Substitutions in a minibinder against a bacterial NIPSNAP protein

The target was a bacterial NIPSNAP domain-containing protein.

Target sequence: MYVSRLLFHTIPGKTGEVEKELKKLRDMVMTAGGNHARVLHTHFASLGAADAVFEQEAPDLQTLEQQIHQLTNSQEFQSWSYRMSSLLTQSPKREVYIINE

Starting binder sequence: HKKKKKEKKKEKKLTKKAEKKLEKMAKNNGVEVSEKDLKKMRKLIKELVEFFLKNPDPEVNEEFALSLISKVKSEKARKLFKGLAFFFAFLFFN

Computed backbone of the complex, before any changes:
């Protein structure tokens, strides 16, 4: 099982708007057959940490790539990415973890 | 020679995909872009693709993407290009 995280650095005062847009991304991922998508607000973290995080799970990397491909080809994602980019100070960072249970 | 031809073919394919996504993004968001701005953004997309194919390092790619975004003077066009550039790795390198 894998977890993918997108790490967002928001323009000051815009974190609430970013999280609202991430909830729309969660809906898009769940509609495309994704599992356990979450929007995380950073409460305590090291300096330089993301202000908000989007998390989704997949059973394997091929499934994750397929979900991302379906998502990024949608008209809804293209509108979302345009709105989101205006709320960020930098490109989202992507990290992928293996769940050891 | 075969290596250069394969790389150039991959660059052209990715450039076309990125241009198509930019055009769809403009249409879906009702963004009107002048012919001059569109020509400039297509040139910058080619530069972005070329750079990402050679240098997949996220931090180096961020600085380069920001430098290209700053070259688009029109606010409407710059915002549109930023939408493509900020999500470029996510769109094409997964």

Every structure and outcome described here was computed, and none was measured.

1. Lys79Asn/Leu80Phe, set against the starting design as parent, was predicted to bind far more weakly. Both original residues sat in the binder's helix 4 and rested against target Tyr82, and without them the binder could not be placed reliably. Asparagine lacks lysine's long carbon stem and phenylalanine is bulkier than leucine, so either may have spoiled the fit around that ring.

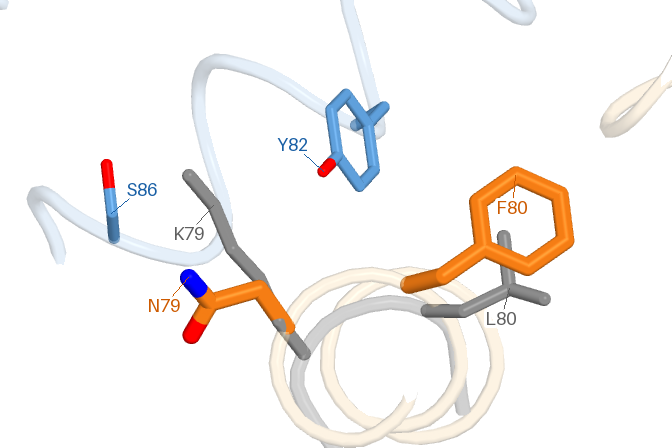
Lys79Asn/Leu80Phe near target Tyr82 and Ser86, with old side chains in gray, new ones in orange and target residues in blue. Each close-up shows one of several predicted models, with close polar atoms joined by dashes; the text follows the consensus of the predictions, so the two can differ.

2. The Glu62Pro/Phe87Tyr/Leu91Arg variant lost much of its predicted affinity. Glu62, in binder helix 3, had hydrogen-bonded to target Ser91. In helix 4, Phe87 had lain against target Trp80, Ser81, Met84 and Pro92, and Leu91 against target Thr72 and Phe77. No dependable complex emerged. Proline can disrupt a helix, and a hydroxyl or a charge is costly to bury, so all three were suspects.

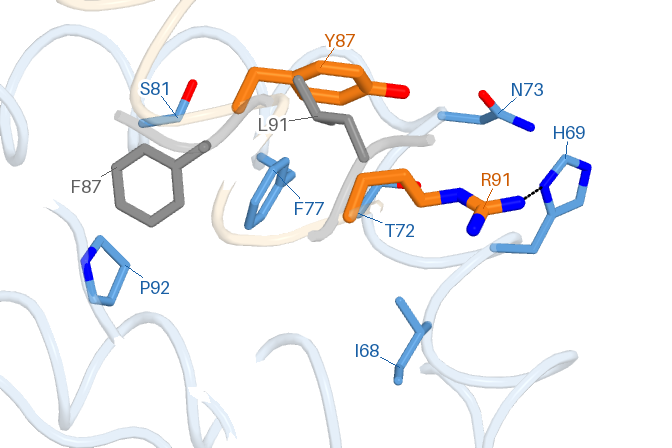
Phe87Tyr/Leu91Arg with target Thr72, Phe77, Ser81 and Pro92.

3. Our calculations indicated that Lys24Leu/Phe86Gln disfavored complex formation. Binder position 24, in helix 1, made no lasting contact in either form. Phe86, in helix 4, had covered target Ser85 and the loop from Leu88 to Ser91, whereas glutamine kept only the backbone hydrogen bond to Ser91. The missing aromatic surface was the likelier cause.

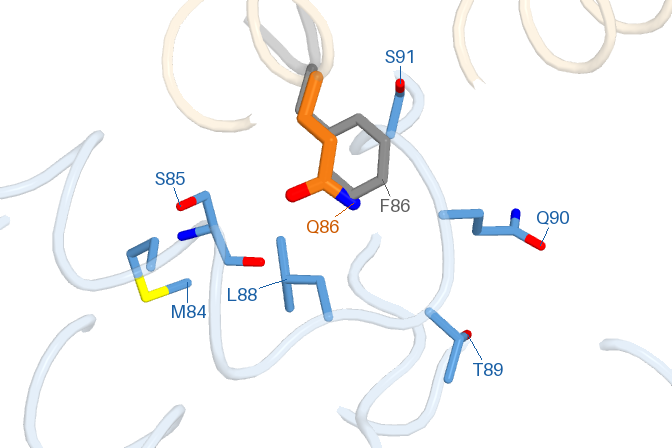
Phe86Gln beside target Ser85 and the loop from Leu88 to Ser91.

4. What Glu62Val/Leu80Asn did to modelled binding was reduce it sharply, leaving the binder's position uncertain. Valine could not reproduce the glutamate side chain's hydrogen bonding to target Ser91, and asparagine put a polar amide where leucine had met target Tyr82. Either loss might have been enough.

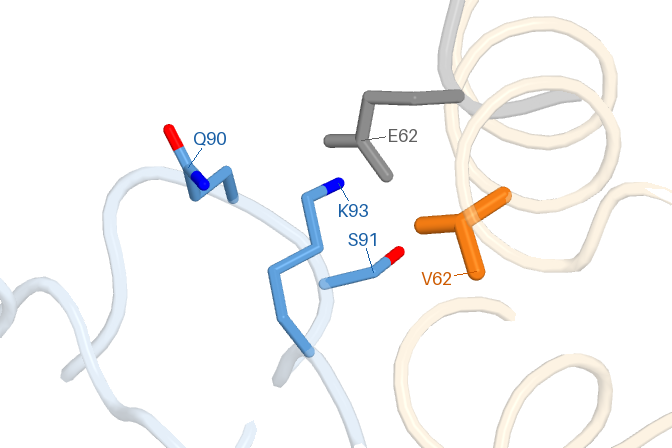
Glu62Val, laid onto the parent's pose, with target Gln90, Ser91 and Lys93.

5. The Glu62Thr/Phe90Trp substitutions compromised predicted affinity. Threonine still reached the backbone of target Ser91 but lost the hydrogen bond to its side chain. In binder helix 4, Phe90 had nestled among target Leu6, Ile68, Leu71, Thr72, Phe77 and Arg94; tryptophan picked up target Leu25 but gave up Thr72 and Arg94. The shorter polar side chain, the larger ring or both may have been responsible.

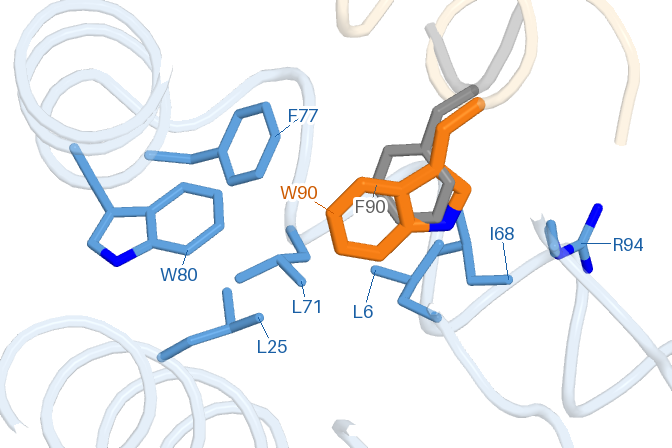
Phe90Trp among target Leu6, Leu25, Ile68, Leu71 and Phe77.

6. Met25Gln/Val31Asn/Phe87Ala versus the parent came out far weaker in the prediction, with no trustworthy bound arrangement. Met25 in binder helix 1 and Val31 in the following loop had both touched target Tyr82, and both became polar. Alanine meanwhile removed the ring that had met target Trp80 and Met84. Nonpolar contact was probably lost at both patches.

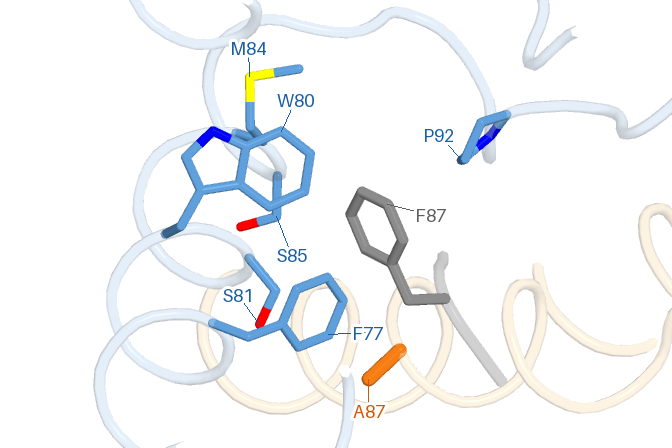
Phe87Ala with target Trp80, Ser81, Met84 and Pro92.

7. The Lys79Trp/Gly83Asp/Phe86Tyr variant suffered a large loss of computed affinity, and its contacts could not be assigned. Gly83, in binder helix 4, had just grazed target Ser81 and Ser85, so aspartate may have forced a charge into a narrow gap. Extra bulk beside target Tyr82, or the new hydroxyl near the target's loop, could also have contributed.

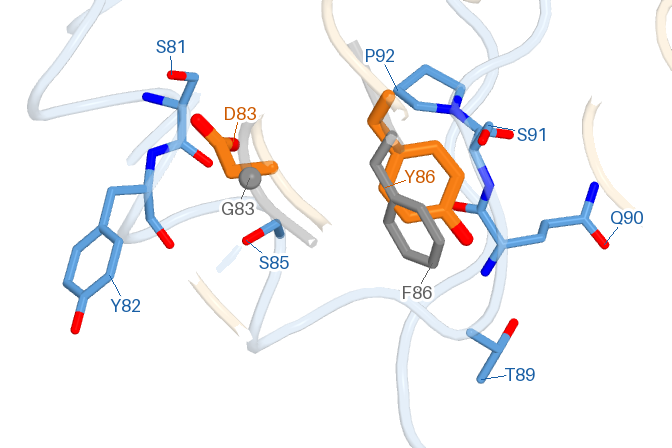
Gly83Asp/Phe86Tyr, laid onto the parent's pose, with target Ser81, Ser85, Gln90 and Ser91.

8. Our calculations indicated that Met25Val/Phe87His strongly disfavored the complex, and they settled on no clear binding mode. Valine is shorter than the methionine that had reached target Tyr82. Histidine kept a ring at binder position 87, but a smaller, more polar one, plausibly a poor partner for target Trp80 and Met84.

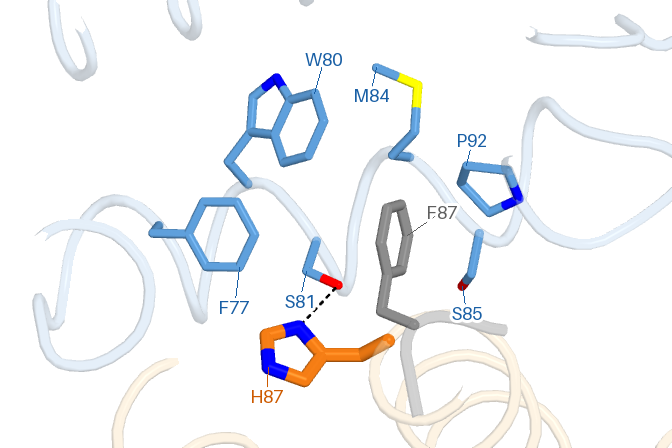
Phe87His with target Phe77, Trp80, Met84 and Pro92.

9. What Lys21Asn/Lys82Leu/Phe86Ile did to predicted binding was cut it severely. Lys21, in binder helix 1, had hydrogen-bonded to target Asn73 and the Thr72 backbone, and Lys82, in helix 4, to the backbone of target Ser85. The variant dropped both long donors along with the Phe86 ring, and its placement was too uncertain to show which mattered most.

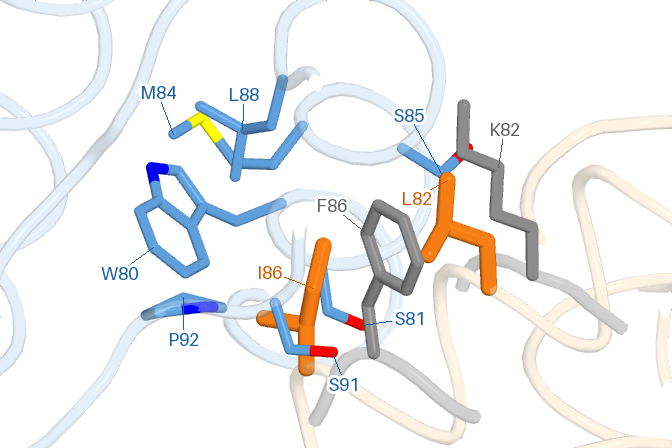
Lys82Leu/Phe86Ile near target Met84, Ser85, Leu88 and Ser91.

10. The Gly83Ala/Ala85Phe/Phe87Tyr substitutions, all in binder helix 4, lowered modelled affinity. Ala83 reached target Tyr82 and Phe85 leaned on target Ser91, but Tyr87 left the patch around target Trp80 and Met84 for Thr72 and Phe77. Binder Met25 also lost target Tyr82. The new contacts apparently did not repay the rearrangement.

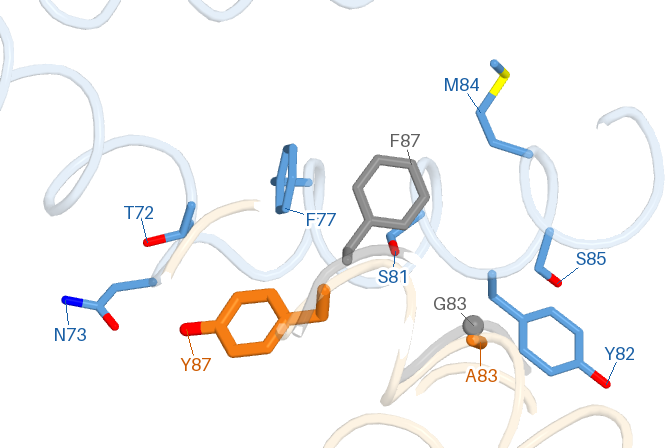
Gly83Ala/Phe87Tyr with target Thr72, Phe77, Tyr82 and Met84.

11. Leu80Ala/Phe86Leu, compared with the parent, was computed to be far weaker and gave no convincing complex. Both replacements were nonpolar but smaller, offering less surface to target Tyr82 and to the target's loop, respectively. That suggested size and shape mattered as well as hydrophobicity.

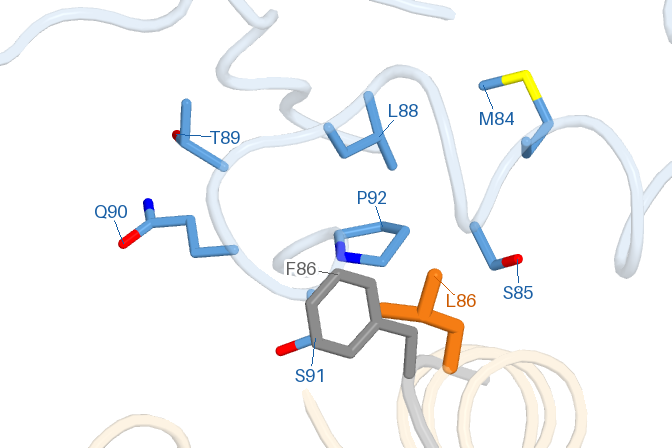
Phe86Leu beside target Ser85, Leu88, Thr89, Gln90 and Ser91.

12. The Phe86Met/Asn94Asp variant lost predicted affinity. Methionine kept target Ser85, Leu88 and Gln90 and the backbone hydrogen bond to Ser91, but covered less of the loop. The binder's terminal Asn94 had touched target Ile68 and hydrogen-bonded to target Arg94; aspartate instead sat near target Glu65, where like charges probably repelled. Binder Phe90 also slipped off target Ile68 and Leu71.

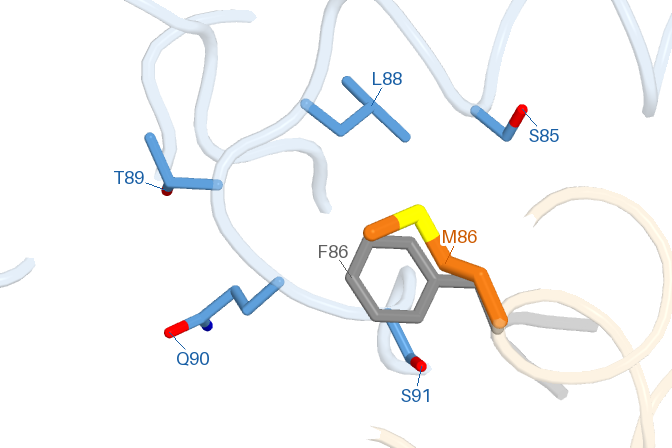
Phe86Met with target Ser85, Leu88, Gln90 and Ser91.

13. Our calculations indicated that Phe86Trp/Phe90Met disfavored association, so the starting design remained the parent. Tryptophan stayed on the target's loop but lost Ser85 and the backbone hydrogen bond to Ser91. Methionine merely brushed target Pro92, abandoning the nonpolar patch around Leu6 and Phe77, perhaps because a flexible chain held that site poorly.

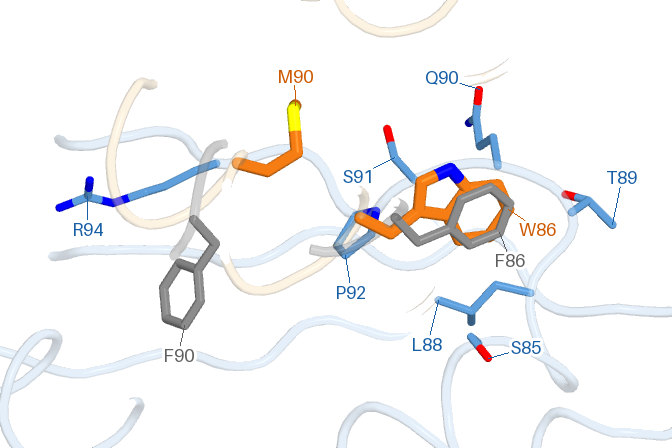
Phe86Trp/Phe90Met near target Leu88, Ser91, Pro92 and Arg94.

14. What Lys24Asn/Asn28Leu did to predicted binding was improve it, and this variant became the parent. In binder helix 1, Leu28 gave up asparagine's hydrogen bond to target Gln75 but still lay against that residue. Asn24 lightly touched target Gln78, where lysine had had no regular partner, and binder Asn29 gained a hydrogen bond to target Ser79. Leucine favors helices and may have steadied this one, though these small contact changes did not fully explain the gain.

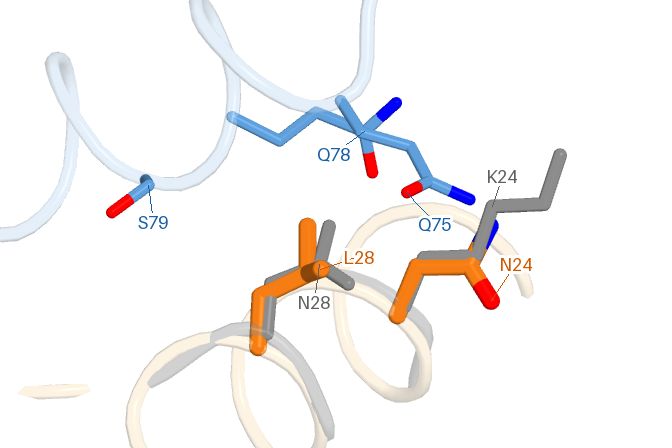
Lys24Asn/Asn28Leu with target Gln75, Gln78 and Ser79.

15. The Lys82Leu/Phe87Asn substitutions severely compromised computed affinity. Leucine still touched target Ser85 but could not hydrogen-bond to its backbone. Asn87 bonded to the backbone of target Thr72 and met Phe77, leaving the hollow lined by target Phe8, Trp80, Met84 and Pro92. Binder Met25 lost target Tyr82 too. New polar contacts seemed a poor exchange for the nonpolar ones.

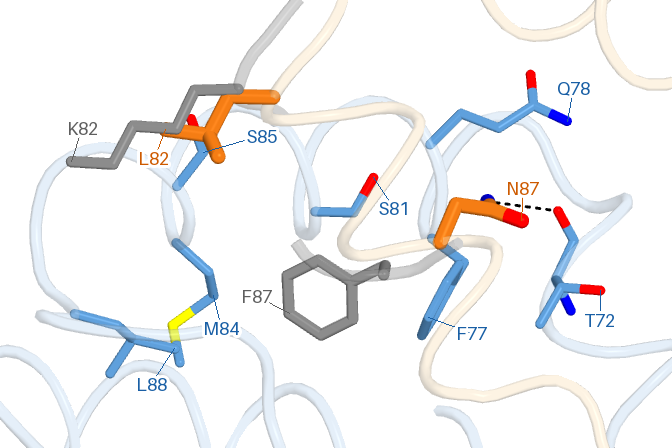
Lys82Leu/Phe87Asn with target Thr72, Phe77, Met84 and Ser85.

16. Phe87Ile/Phe90Val versus the parent was predicted to be stronger, and both substitutions were carried forward. Ile87 also left the hollow, but laid a wholly nonpolar side chain against target Thr72, Phe77, Gln78 and Ser81. Val90 touched less than phenylalanine had, yet kept target Phe77 and added a backbone hydrogen bond to target Arg94. Binder Asn24 gained a hydrogen bond to target Gln78, while those to the target's Thr72 backbone and Ser79 disappeared. Together, the smaller branched residues may have let helix 4 settle differently.

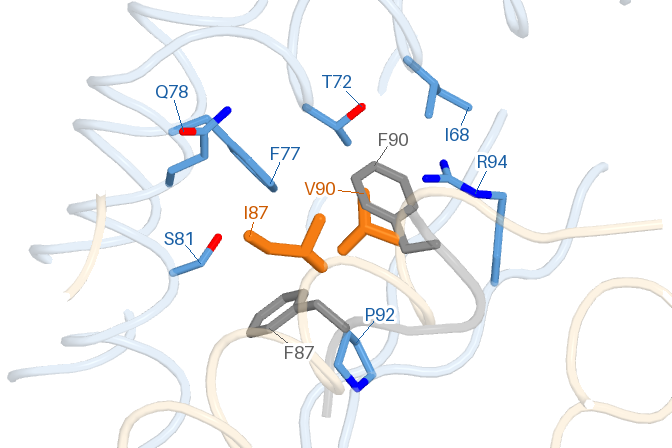
Phe87Ile/Phe90Val among target Thr72, Phe77, Gln78, Ser81 and Arg94.

17. The Leu80His/Ala85Ile variant lost a great deal of modelled affinity. Ile85, like alanine, only skimmed target Ser91. His80 still met target Tyr82, but binder Met25 and Val31 both came away from it. The polar ring had probably disturbed the nonpolar cluster around that tyrosine.

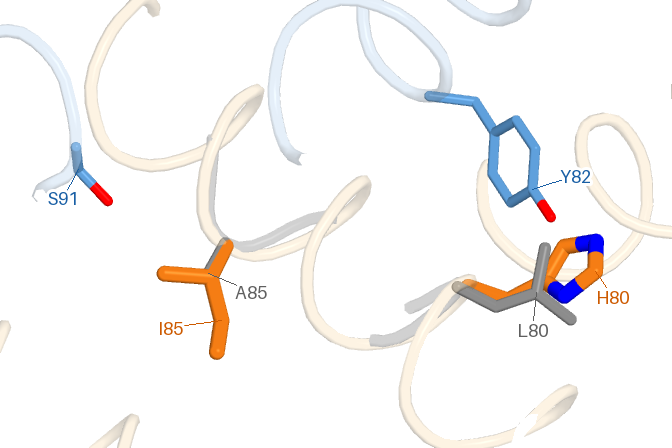
Leu80His/Ala85Ile with target Tyr82 and Ser91.

18. Our calculations indicated that Lys21Ala/Asn29Glu/Leu91Tyr favored complex formation, making this the new parent. In binder helix 1, Glu29 kept asparagine's contact with target Tyr82 and added a hydrogen bond to Ser79 and a salt bridge to Arg83. Tyr91 spanned target His69 and Thr72, where leucine had by then touched only His69. Ala21 lost the hydrogen bond to target Asn73 but stayed against Gln78. The charge pairing was a plausible contributor, although it was never tested alone.

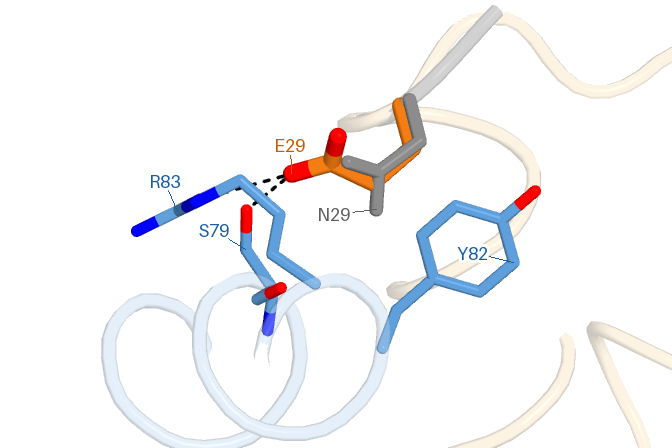
Asn29Glu with target Ser79, Tyr82 and Arg83.

19. What Leu44Tyr/Glu59Asp/Ala89Met did to predicted binding was essentially nothing, and the parent was retained. Position 44, in binder helix 2, had no consistent target contact either way. Asp59, in helix 3, turned a glancing contact with target Lys93 into a salt bridge, and Met89, in helix 4, traded target Pro92 for Ser91 and Lys93. The contacts did not explain why these additions brought no benefit.

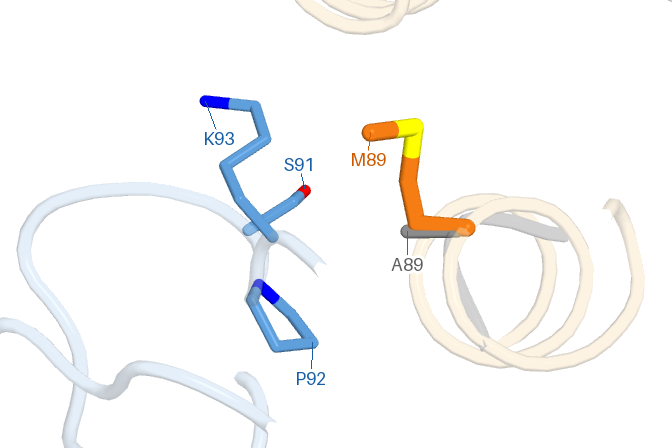
Ala89Met beside target Ser91, Pro92 and Lys93.

The best design was variant 18, which carried Lys21Ala/Lys24Asn/Asn28Leu/Asn29Glu/Phe87Ile/Phe90Val/Leu91Tyr and was predicted to bind far better than the starting design.

Final binder sequence: HKKKKKEKKKEKKLTKKAEKALENMAKLEGVEVSEKDLKKMRKLIKELVEFFLKNPDPEVNEEFALSLISKVKSEKARKLFKGLAFIFAVYFFN

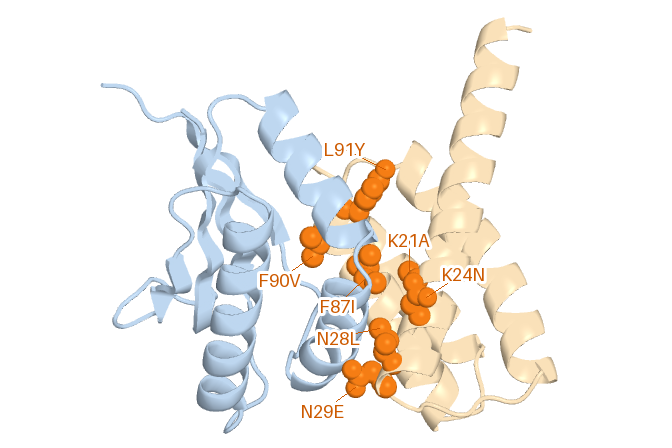
The whole final complex, with the target in pale blue, the binder in pale orange and side chains that differ from the start as orange spheres.

Because substitutions always came in groups, the preferences at single positions were inferences. The predictions favored a largely nonpolar face on binder helix 4, with phenylalanine at 86; every variant that replaced it fared worse. In the final complex, this ring occupied the hollow of target Phe8, Trp80, Met84 and Pro92 that binder Phe87 had once filled. Beside it, the branched pair Ile87 and Val90 covered target Thr72 and Phe77, while binder Tyr91 met target His69, and binder Phe93 met target Leu64, Ile68 and Arg94.

The predictions also favored surrounding target Tyr82 with the aliphatic parts of binder Met25, Val31, Lys79 and Leu80, with Leu28 nearby against target Gln75 and Ser79. The preferred polar partners were binder Glu62 for target Ser91, binder Asn24 for target Gln78, and binder Glu29 for target Ser79 and Arg83.

The changes to avoid, by these predictions, were replacing binder Leu80, Phe86 or Glu62, removing the hydrogen bond donor at 82, enlarging Gly83, putting a polar group or alanine at 87, using tryptophan or methionine at 90, and placing an acidic side chain near target Glu65.